# Mutating a nanobody against a ubiquitin-like domain

The target was a ubiquitin-like domain-containing protein from Eubacteriales.

Target sequence: MKKIIITIVKKSRDESEEIRCDIEVPTEVRTDTLTKDIVQTLEGYCKKPMKADGGTGLYLCRREKALEPEKTFAENEVRNGDIILITEN

Starting nanobody, numbered sequentially along the chain: QVQLQESGGGLVQAGGSLRLSCAASGSNFEKNTLGWYRQAPGKQRELLASINSRGITSYADSVKDRFTISRDNAKNTVYLQINSLKPEDTAVYYCNSGYFGGLGIRVSYWGQGTQVTVSS

A model of the two together, with the target as the first chain:
């Protein structure tokens, strides 16, 4: 399984708190599936609710665009060292 | 915010011992896998020891028998006892905290490191 290391960032709605960490993720899983597991993993790691009521997306800073949920990270051209923002509807 | 702070490094004579500590905050410590790494100038960072959430340990062959990793979940702290130190053990020692998710996902965080210097 091919994996990369990225920096994942999530800011609270009032921007008073930020989660920023390195995360190793597979590149050949659909982004919509992977997003759910990323959120669940971060909740377990930080012991904080990160609930997104179905509107959670990922934004690739280097390319200045949201990831397409039906594509894999590889198809979305995510690279080692990229910064990915967790976004909410 | 997750934070890791190493301490316990310093200057020690060959043959001596040190106990390194890494205090963690902001994470679900008891479910994490903790590890100690070191990096000497001009070398790659190497894994020395790890301890998972069930207390199972693993050691690099180069430090087996001299180093012991342990954890205290009540204090959110992981330790590395380093004995019979040699000049080649001189390095910055780093704590790493990791958490495994589904689909091969792993979240991790690094401390800032503590210097260990072993004089001959």
């Amino acid at each position: 399984m091919k994996k990369i290391i990225i920096t994942i960032v999530k800011k609270s709605r009032d921007e008073s708190e930020e989660i920023r960490c390195d995360i190793e993720v597979p590149t050949e899983v659909r982004t919509d599936t992977l997003t759910k597991d990323i959120v669940q993993t971060l909740e377990g790691y930080c012991k904080k609710p990160m609930k997104a009521d179905g509107g959670t997306g990922l934004y690739l800073c280097r390319r200045e665009k949201a990831l397409e949920p039906e594509k894999t990270f590889a198809e979305n051209e995510v690279r080692n060292g990229d910064i990915i923002l967790i976004t909410e509807n | 915010q997750v934070q890791l702070q190493e301490s316990g490094g310093g200057l020690v004579q060959a043959g001596g011992s040190l106990r390194l500590s890494c205090a963690a905050s902001g994470s679900n410590f008891e479910k994490n896998t903790l590890g100690w790494y070191r990096q000497a100038p001009g070398k790659q960072r190497e894994l020395l020891a790890s301890i998972n959430s069930r207390g199972i340990t693993s050691y690099a062959d180069s430090v087996k028998d001299r180093f012991t990793i342990s954890r205290d979940n009540a204090k959110n702290t992981v330790y590395l006892q380093i004995n019979s130190l040699k000049p080649e053990d001189t390095a910055v020692y780093y704590c790493n905290s990791g958490y495994f998710g589904g689909l091969g996902i792993r979240v991790s965080y690094w401390g800032q490191g503590t210097q260990v210097t072993v004089s001959s």

All structures and binding outcomes here were computed by a model, and none was measured.

## Step 1: G101A/L103Y/I105L/R106Y

The starting design served as the reference, and four of its CDR3 residues were mutated. G101 had grazed target T41, L103 had rested against D37, and R106 had formed a backbone hydrogen bond with E24. I105 had sat among target I23, L34, D37, I38 and T41.

Of the two, the reference was by far the better predicted binder. The model could not place the variant reliably, so the loss could not be traced to any one mutation.

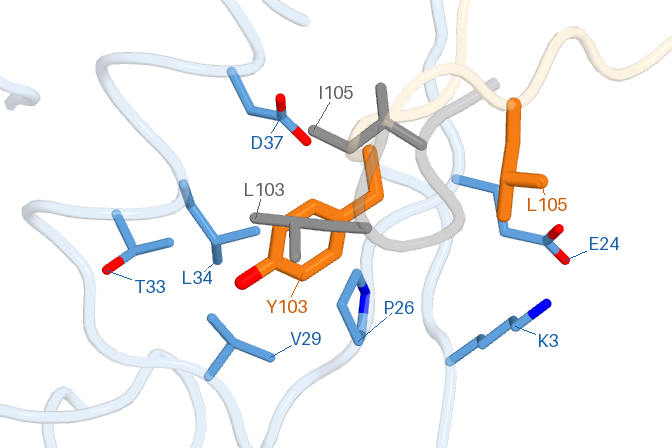
Binder mutations I105L and L103Y near target L34 and D37, with old side chains in gray, new ones in orange and target residues in blue. Dashes in these pictures mark polar contacts in a single prediction; a bond that most other predictions lack is treated as absent in the text.

## Step 2: E30D/Y99W/I105W/S108Y

In CDR1, E30 had made no steady contact. In CDR3, Y99 had lain against target T41, G44 and Y45, I105 had occupied its largely nonpolar site, and S108 had paired backbones with D22.

Carrying these mutations, the binder was severely impaired in predicted binding, and no trustworthy pose emerged. Three larger aromatic side chains may have crowded the interface, though their effects could not be separated.

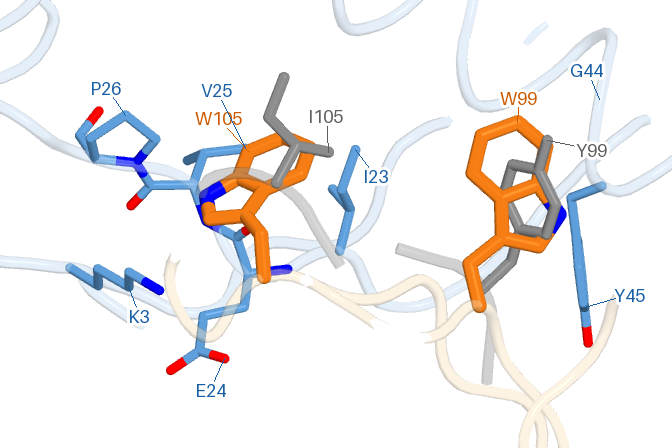
Binder I105W and Y99W, laid onto the reference pose, near target I23, E24, G44 and Y45.

## Step 3: V107L

CDR3 residue V107 had nestled between C21 and I23 on a target strand and the helical residues T41, L42 and Y45.

Per the model, V107L probably lowered affinity for the target. Leucine kept four of those partners but lost C21. The pocket suited an aliphatic group, yet the longer side chain apparently sat less well in this version of the binder, and valine stayed.

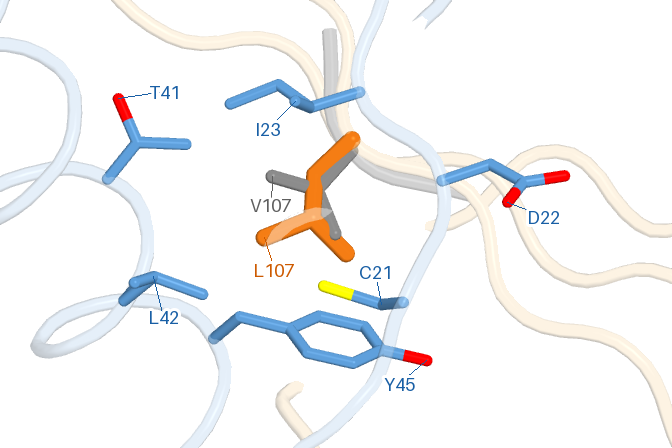
Binder V107L among target C21, I23, T41, L42 and Y45.

## Step 4: N32T

N32, in CDR1, had leaned on target Y45.

Between the reference and N32T, the much better predicted binder was the variant, which became the new reference. T32 still touched Y45, and binder N28 now lay against it too. Threonine is branched and less polar than asparagine, so it may have settled CDR1 around the aromatic ring, although the contacts changed little for so large a gain.

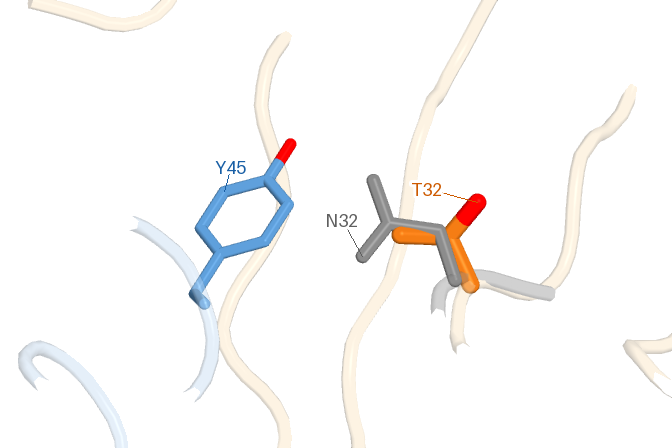
Binder N32T beside target Y45.

## Step 5: S27T/S97F/G104N/R106K

S27 in CDR1 had touched target Y45, and S97 in CDR3 had hydrogen-bonded to it through both side chain and backbone. The backbones of G104 and R106 had bonded to target K3 and E24, respectively.

With these four mutations, modelled binding fell far below that of the reference, and the pose was uncertain. Phenylalanine lacks serine's hydroxyl, and asparagine restricts the backbone more than glycine does. Either could have mattered, but neither was tested alone.

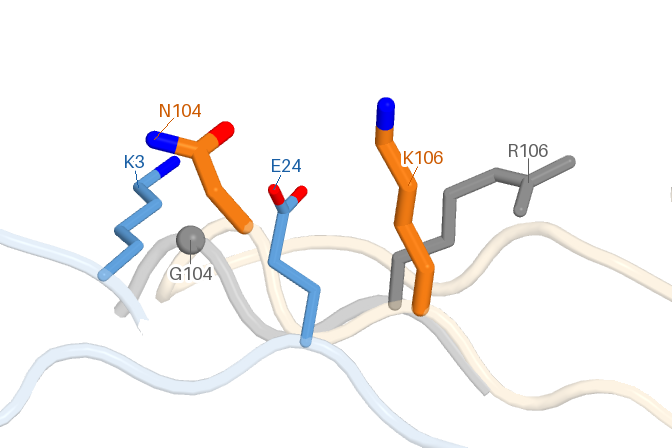
Binder R106K and G104N near target K3 and E24.

## Step 6: Y109G

Y109, at the end of CDR3, had pressed against target C21 and Y45.

The model indicated that Y109G probably cut affinity sharply, and it found no dependable pose. Glycine removed the whole side chain and made the backbone more flexible, which likely cost both packing and support for the loop. The tyrosine was retained.

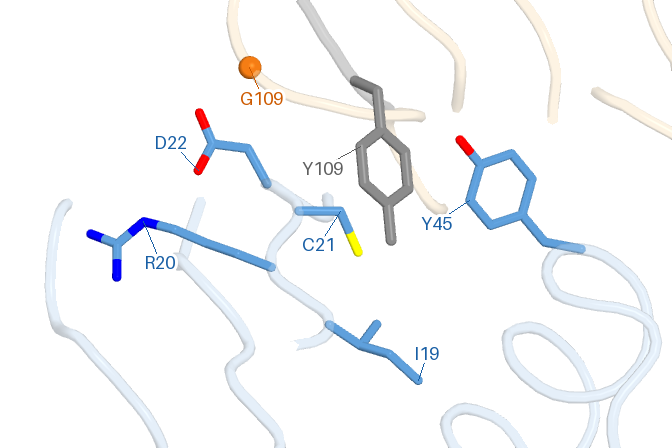
Binder Y109G near target I19, R20, C21, D22 and Y45.

## Step 7: V107L

This mutation was now made in the binder containing T32, where V107 had again contacted target C21, I23, T41, L42 and Y45.

Of the pair, the better predicted binder was the variant, and it became the reference. This time leucine kept all five partners. Nearby, binder S97 traded its backbone hydrogen bond to Y45 for packing, and Y109 lost touch with C21.

The extra carbon may have filled the pocket better once N32T had adjusted the surroundings of Y45. The contrast with step 3 suggested that a mutation's value can depend on the rest of the sequence.

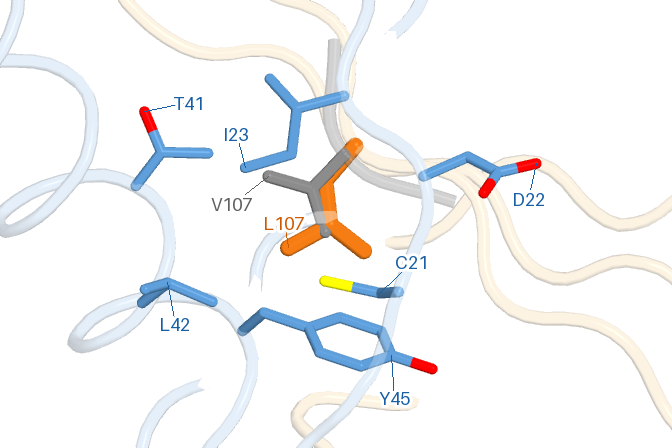
Binder V107L with target C21, D22, I23, T41, L42 and Y45.

## Step 8: G102R

G102, in CDR3, had only brushed target D37 and T41.

Carrying G102R, the binder was essentially unchanged in predicted binding, and the reference stayed. Arginine added a faint contact with Q40 but formed no salt bridge with the acidic D37. It probably remained at the rim, too loosely engaged to contribute.

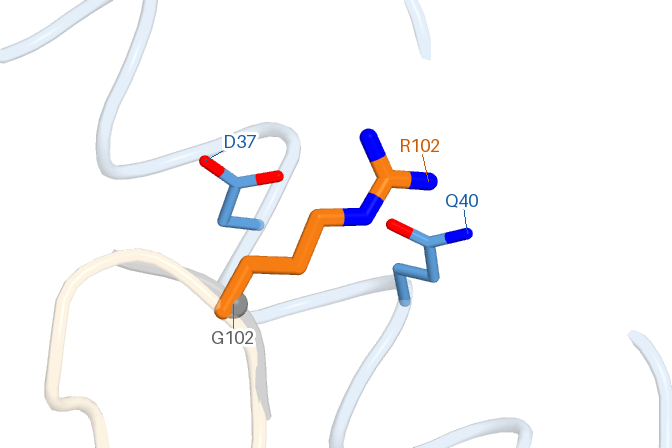
Binder G102R near target D37 and Q40.

## Step 9: G104H

The backbone of G104, in CDR3, had hydrogen-bonded to target K3.

According to the model, G104H probably reduced affinity greatly. Histidine lay against target P26, V29 and L34, but the K3 bond disappeared. Binder L103 lost D37, and I105 lost L34 while gaining V25. Adding a side chain seemed to displace the loop, costing more than the new contacts returned.

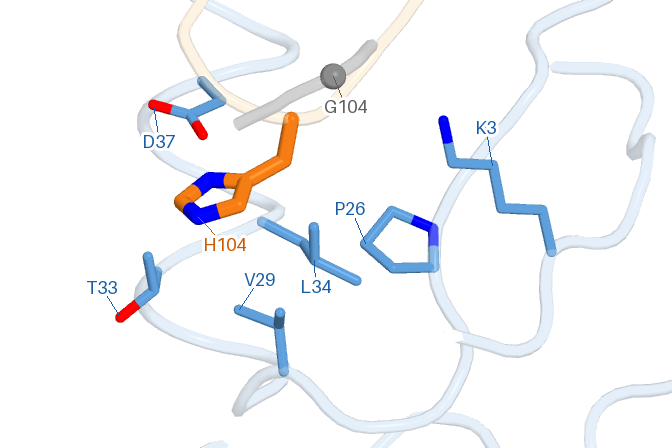
Binder G104H near target K3, P26, V29, L34 and D37.

## Step 10: S108Y

S108, in CDR3, had formed a backbone-to-backbone hydrogen bond with target D22.

Neither the reference nor S108Y was clearly the better predicted binder, so the mutation was not kept. Tyrosine preserved the bond and laid its side chain against D22. The position probably worked mainly through its backbone, as in strand pairing, with little to gain from a ring beside an aspartate.

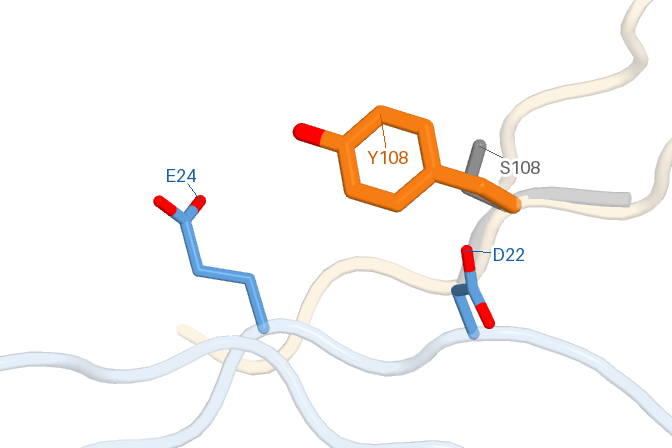
Binder S108Y beside target D22 and E24.

## Step 11: G101Y/G102D/L103I/L107I

In CDR3, G101 and G102 had skimmed target T41, and G102 and L103 had reached D37. L107 had filled the pocket between strand and helix.

With this set, the binder was heavily impaired in modelled binding and could not be positioned with confidence. Possible causes included losing two flexible glycines, putting an acid near D37 and changing the branching at 107.

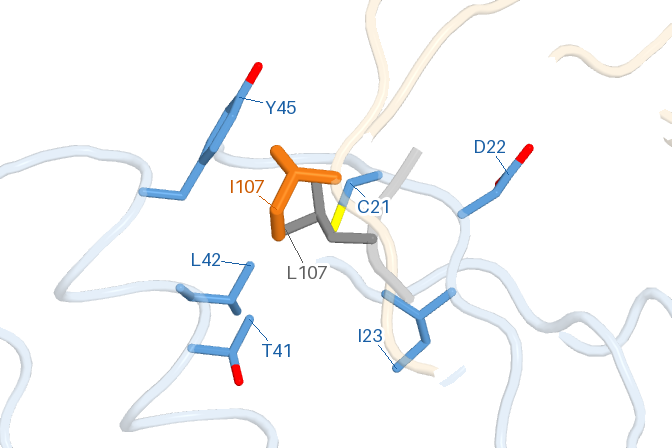
Binder L107I among target C21, I23, T41, L42 and Y45.

## Step 12: I105R

I105, in CDR3, had rested on the target's helical residues L34, D37, I38 and T41.

Per the model, I105R probably lowered affinity drastically, leaving no reliable pose. Although D37 offered an opposite charge, the site was largely nonpolar, and burying a long charged side chain there was likely costly.

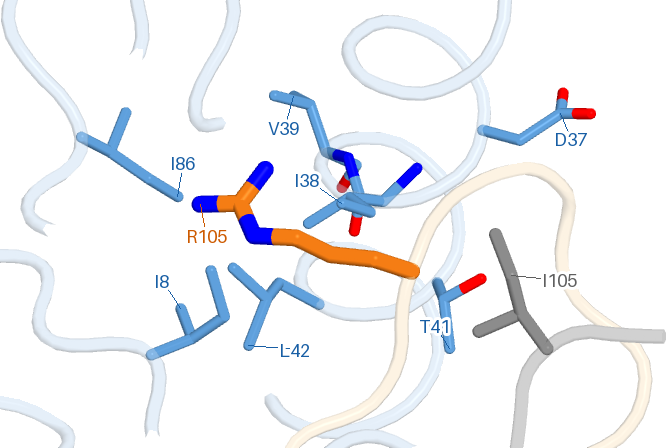
Binder I105R, laid onto the reference pose, near target D37, I38, T41 and L42.

## Step 13: S58N/G98Q/G102R/S108T

S58 in CDR2 and G98 in CDR3 had lacked steady contacts. G102 had grazed target D37 and T41, and S108 had paired with the D22 backbone.

Of the two designs, the better predicted binder was the variant, and all four mutations entered the reference. N58 and Q98 stayed clear of the target, R102 brushed D37, Q40 and T41, and T108 kept the backbone bond. Binder S97 lost its packing against Y45.

These contacts did not explain the gain. Threonine's preference for strands or a stiffer loop at 98 might have helped, while G102R alone had made no clear difference.

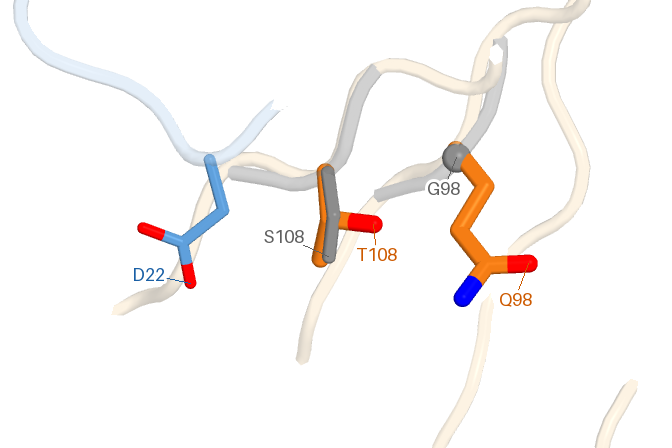
Binder S108T and G98Q with target D22.

## Step 14: L107Y

L107, in CDR3, had contacted target C21, I23, T41, L42 and Y45.

Carrying L107Y, the binder was strongly impaired in predicted binding. Tyrosine lost C21 and Y45. In CDR1, binder N28 lost its hydrogen bonds to G44 and Y45, and S27 exchanged its Y45 contact for a bond to the G44 backbone. L103 gained T33 and L34. The ring was probably too large for the pocket with I105 alongside, and shifted the binder.

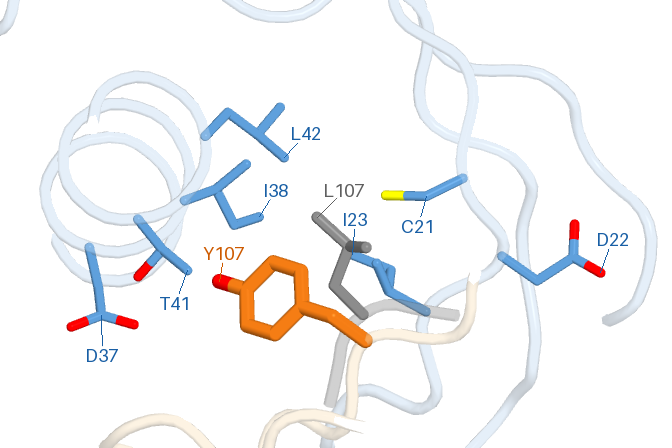
Binder L107Y near target C21, I23, I38, T41 and L42.

## Step 15: Y99S/I105S/L107Y/Y109V

All four CDR3 residues had provided packing: Y99 against target T41, G44 and Y45, I105 around L34 and I38, L107 in its pocket, and Y109 against Y45.

The model suggested that this combination probably lowered affinity. S99 hydrogen-bonded to Y45 and S105 to D37, while V109 touched C21 and Y45. Y107 reached I38 and hydrogen-bonded to D37 and to the backbones of D37 and I38. Binder V2 and S27 lost Y45.

The loss was milder than with L107Y alone, perhaps because the smaller S105 left room for the ring. Still, the new polar bonds apparently did not repay the lost packing.

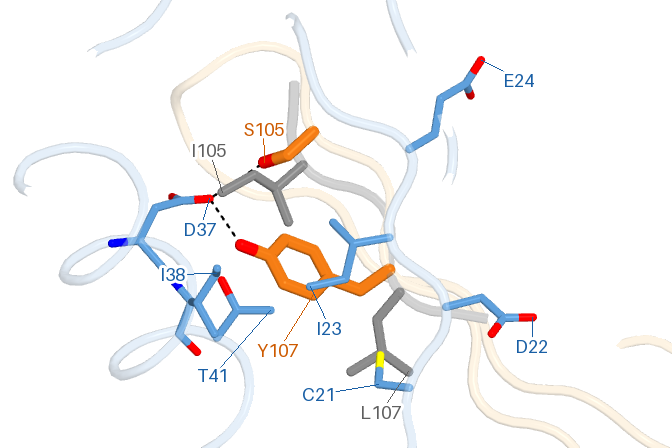
Binder L107Y and I105S near target C21, I23, D37, I38 and T41.

## Step 16: N28T/R102L/L103M/G104I

In CDR1, N28 had hydrogen-bonded to the backbones of target G44 and Y45 and touched Y45 and K47. In CDR3, R102 had grazed the helix, L103 had met D37, and G104 had bonded to K3.

Of the two, the reference was the better predicted binder. T28 lost the G44 bond, and I104 touched P26 but lost the K3 bond. M103 kept D37, while L102 made no steady contact. The two missing hydrogen bonds were plausible causes, though neither was isolated here.

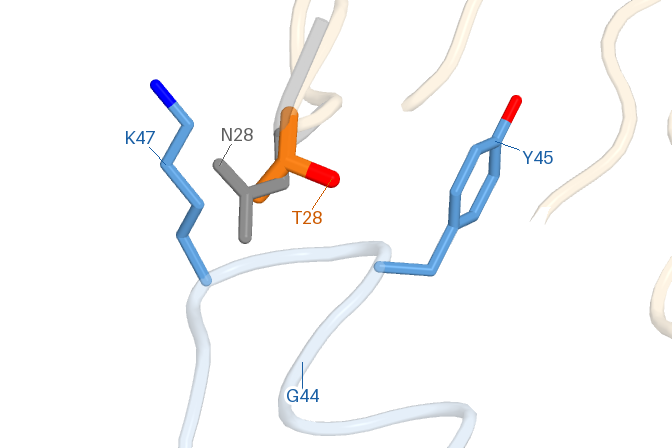
Binder N28T near target G44, Y45 and K47.

## The resulting design and the target's preferences

The best design came from step 13 and carried N32T/S58N/G98Q/G102R/V107L/S108T. It was predicted to bind far better than the start, with a confidently modelled interface.

Final sequence: QVQLQESGGGLVQAGGSLRLSCAASGSNFEKTTLGWYRQAPGKQRELLASINSRGITNYADSVKDRFTISRDNAKNTVYLQINSLKPEDTAVYYCNSQYFGRLGIRLTYWGQGTQVTVSS

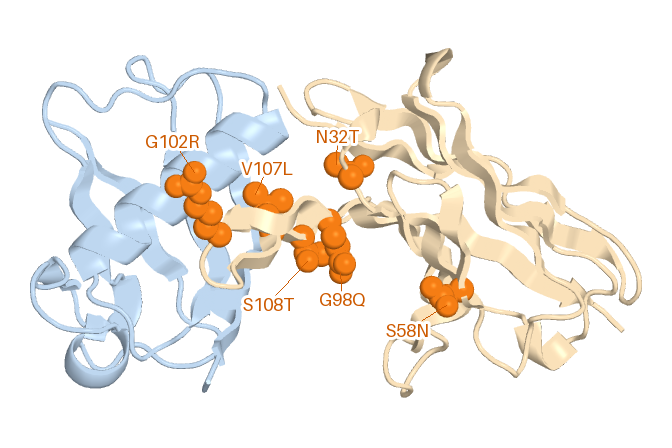
The final complex, with the target in pale blue, the binder in pale orange and side chains that differ from the start as orange spheres.

The predictions favored a binder that surrounded target Y45, using V2, S27, N28, T32, S97, Y99 and Y109. Threonine at 32 gave the largest gain from a single mutation, and the best design kept the hydrogen-bonding N28 and S97 along with both tyrosines.

Between the target's strand and helix, the model preferred medium-sized aliphatic side chains: isoleucine at binder position 105 and, with T32 present, leucine at 107. Along the strand, binder residues 106 and 108 paired backbones with target E24 and D22, and R106 also formed a salt bridge with E24 in the final model. Positions 102 and 108 tolerated quite different side chains.

The predictions argued against a charge at 105, a bulky ring at 107 and removal of the side chain at 109. They also favored leaving glycine at 104, whose backbone bonded to target K3, since every variant that replaced it fared worse.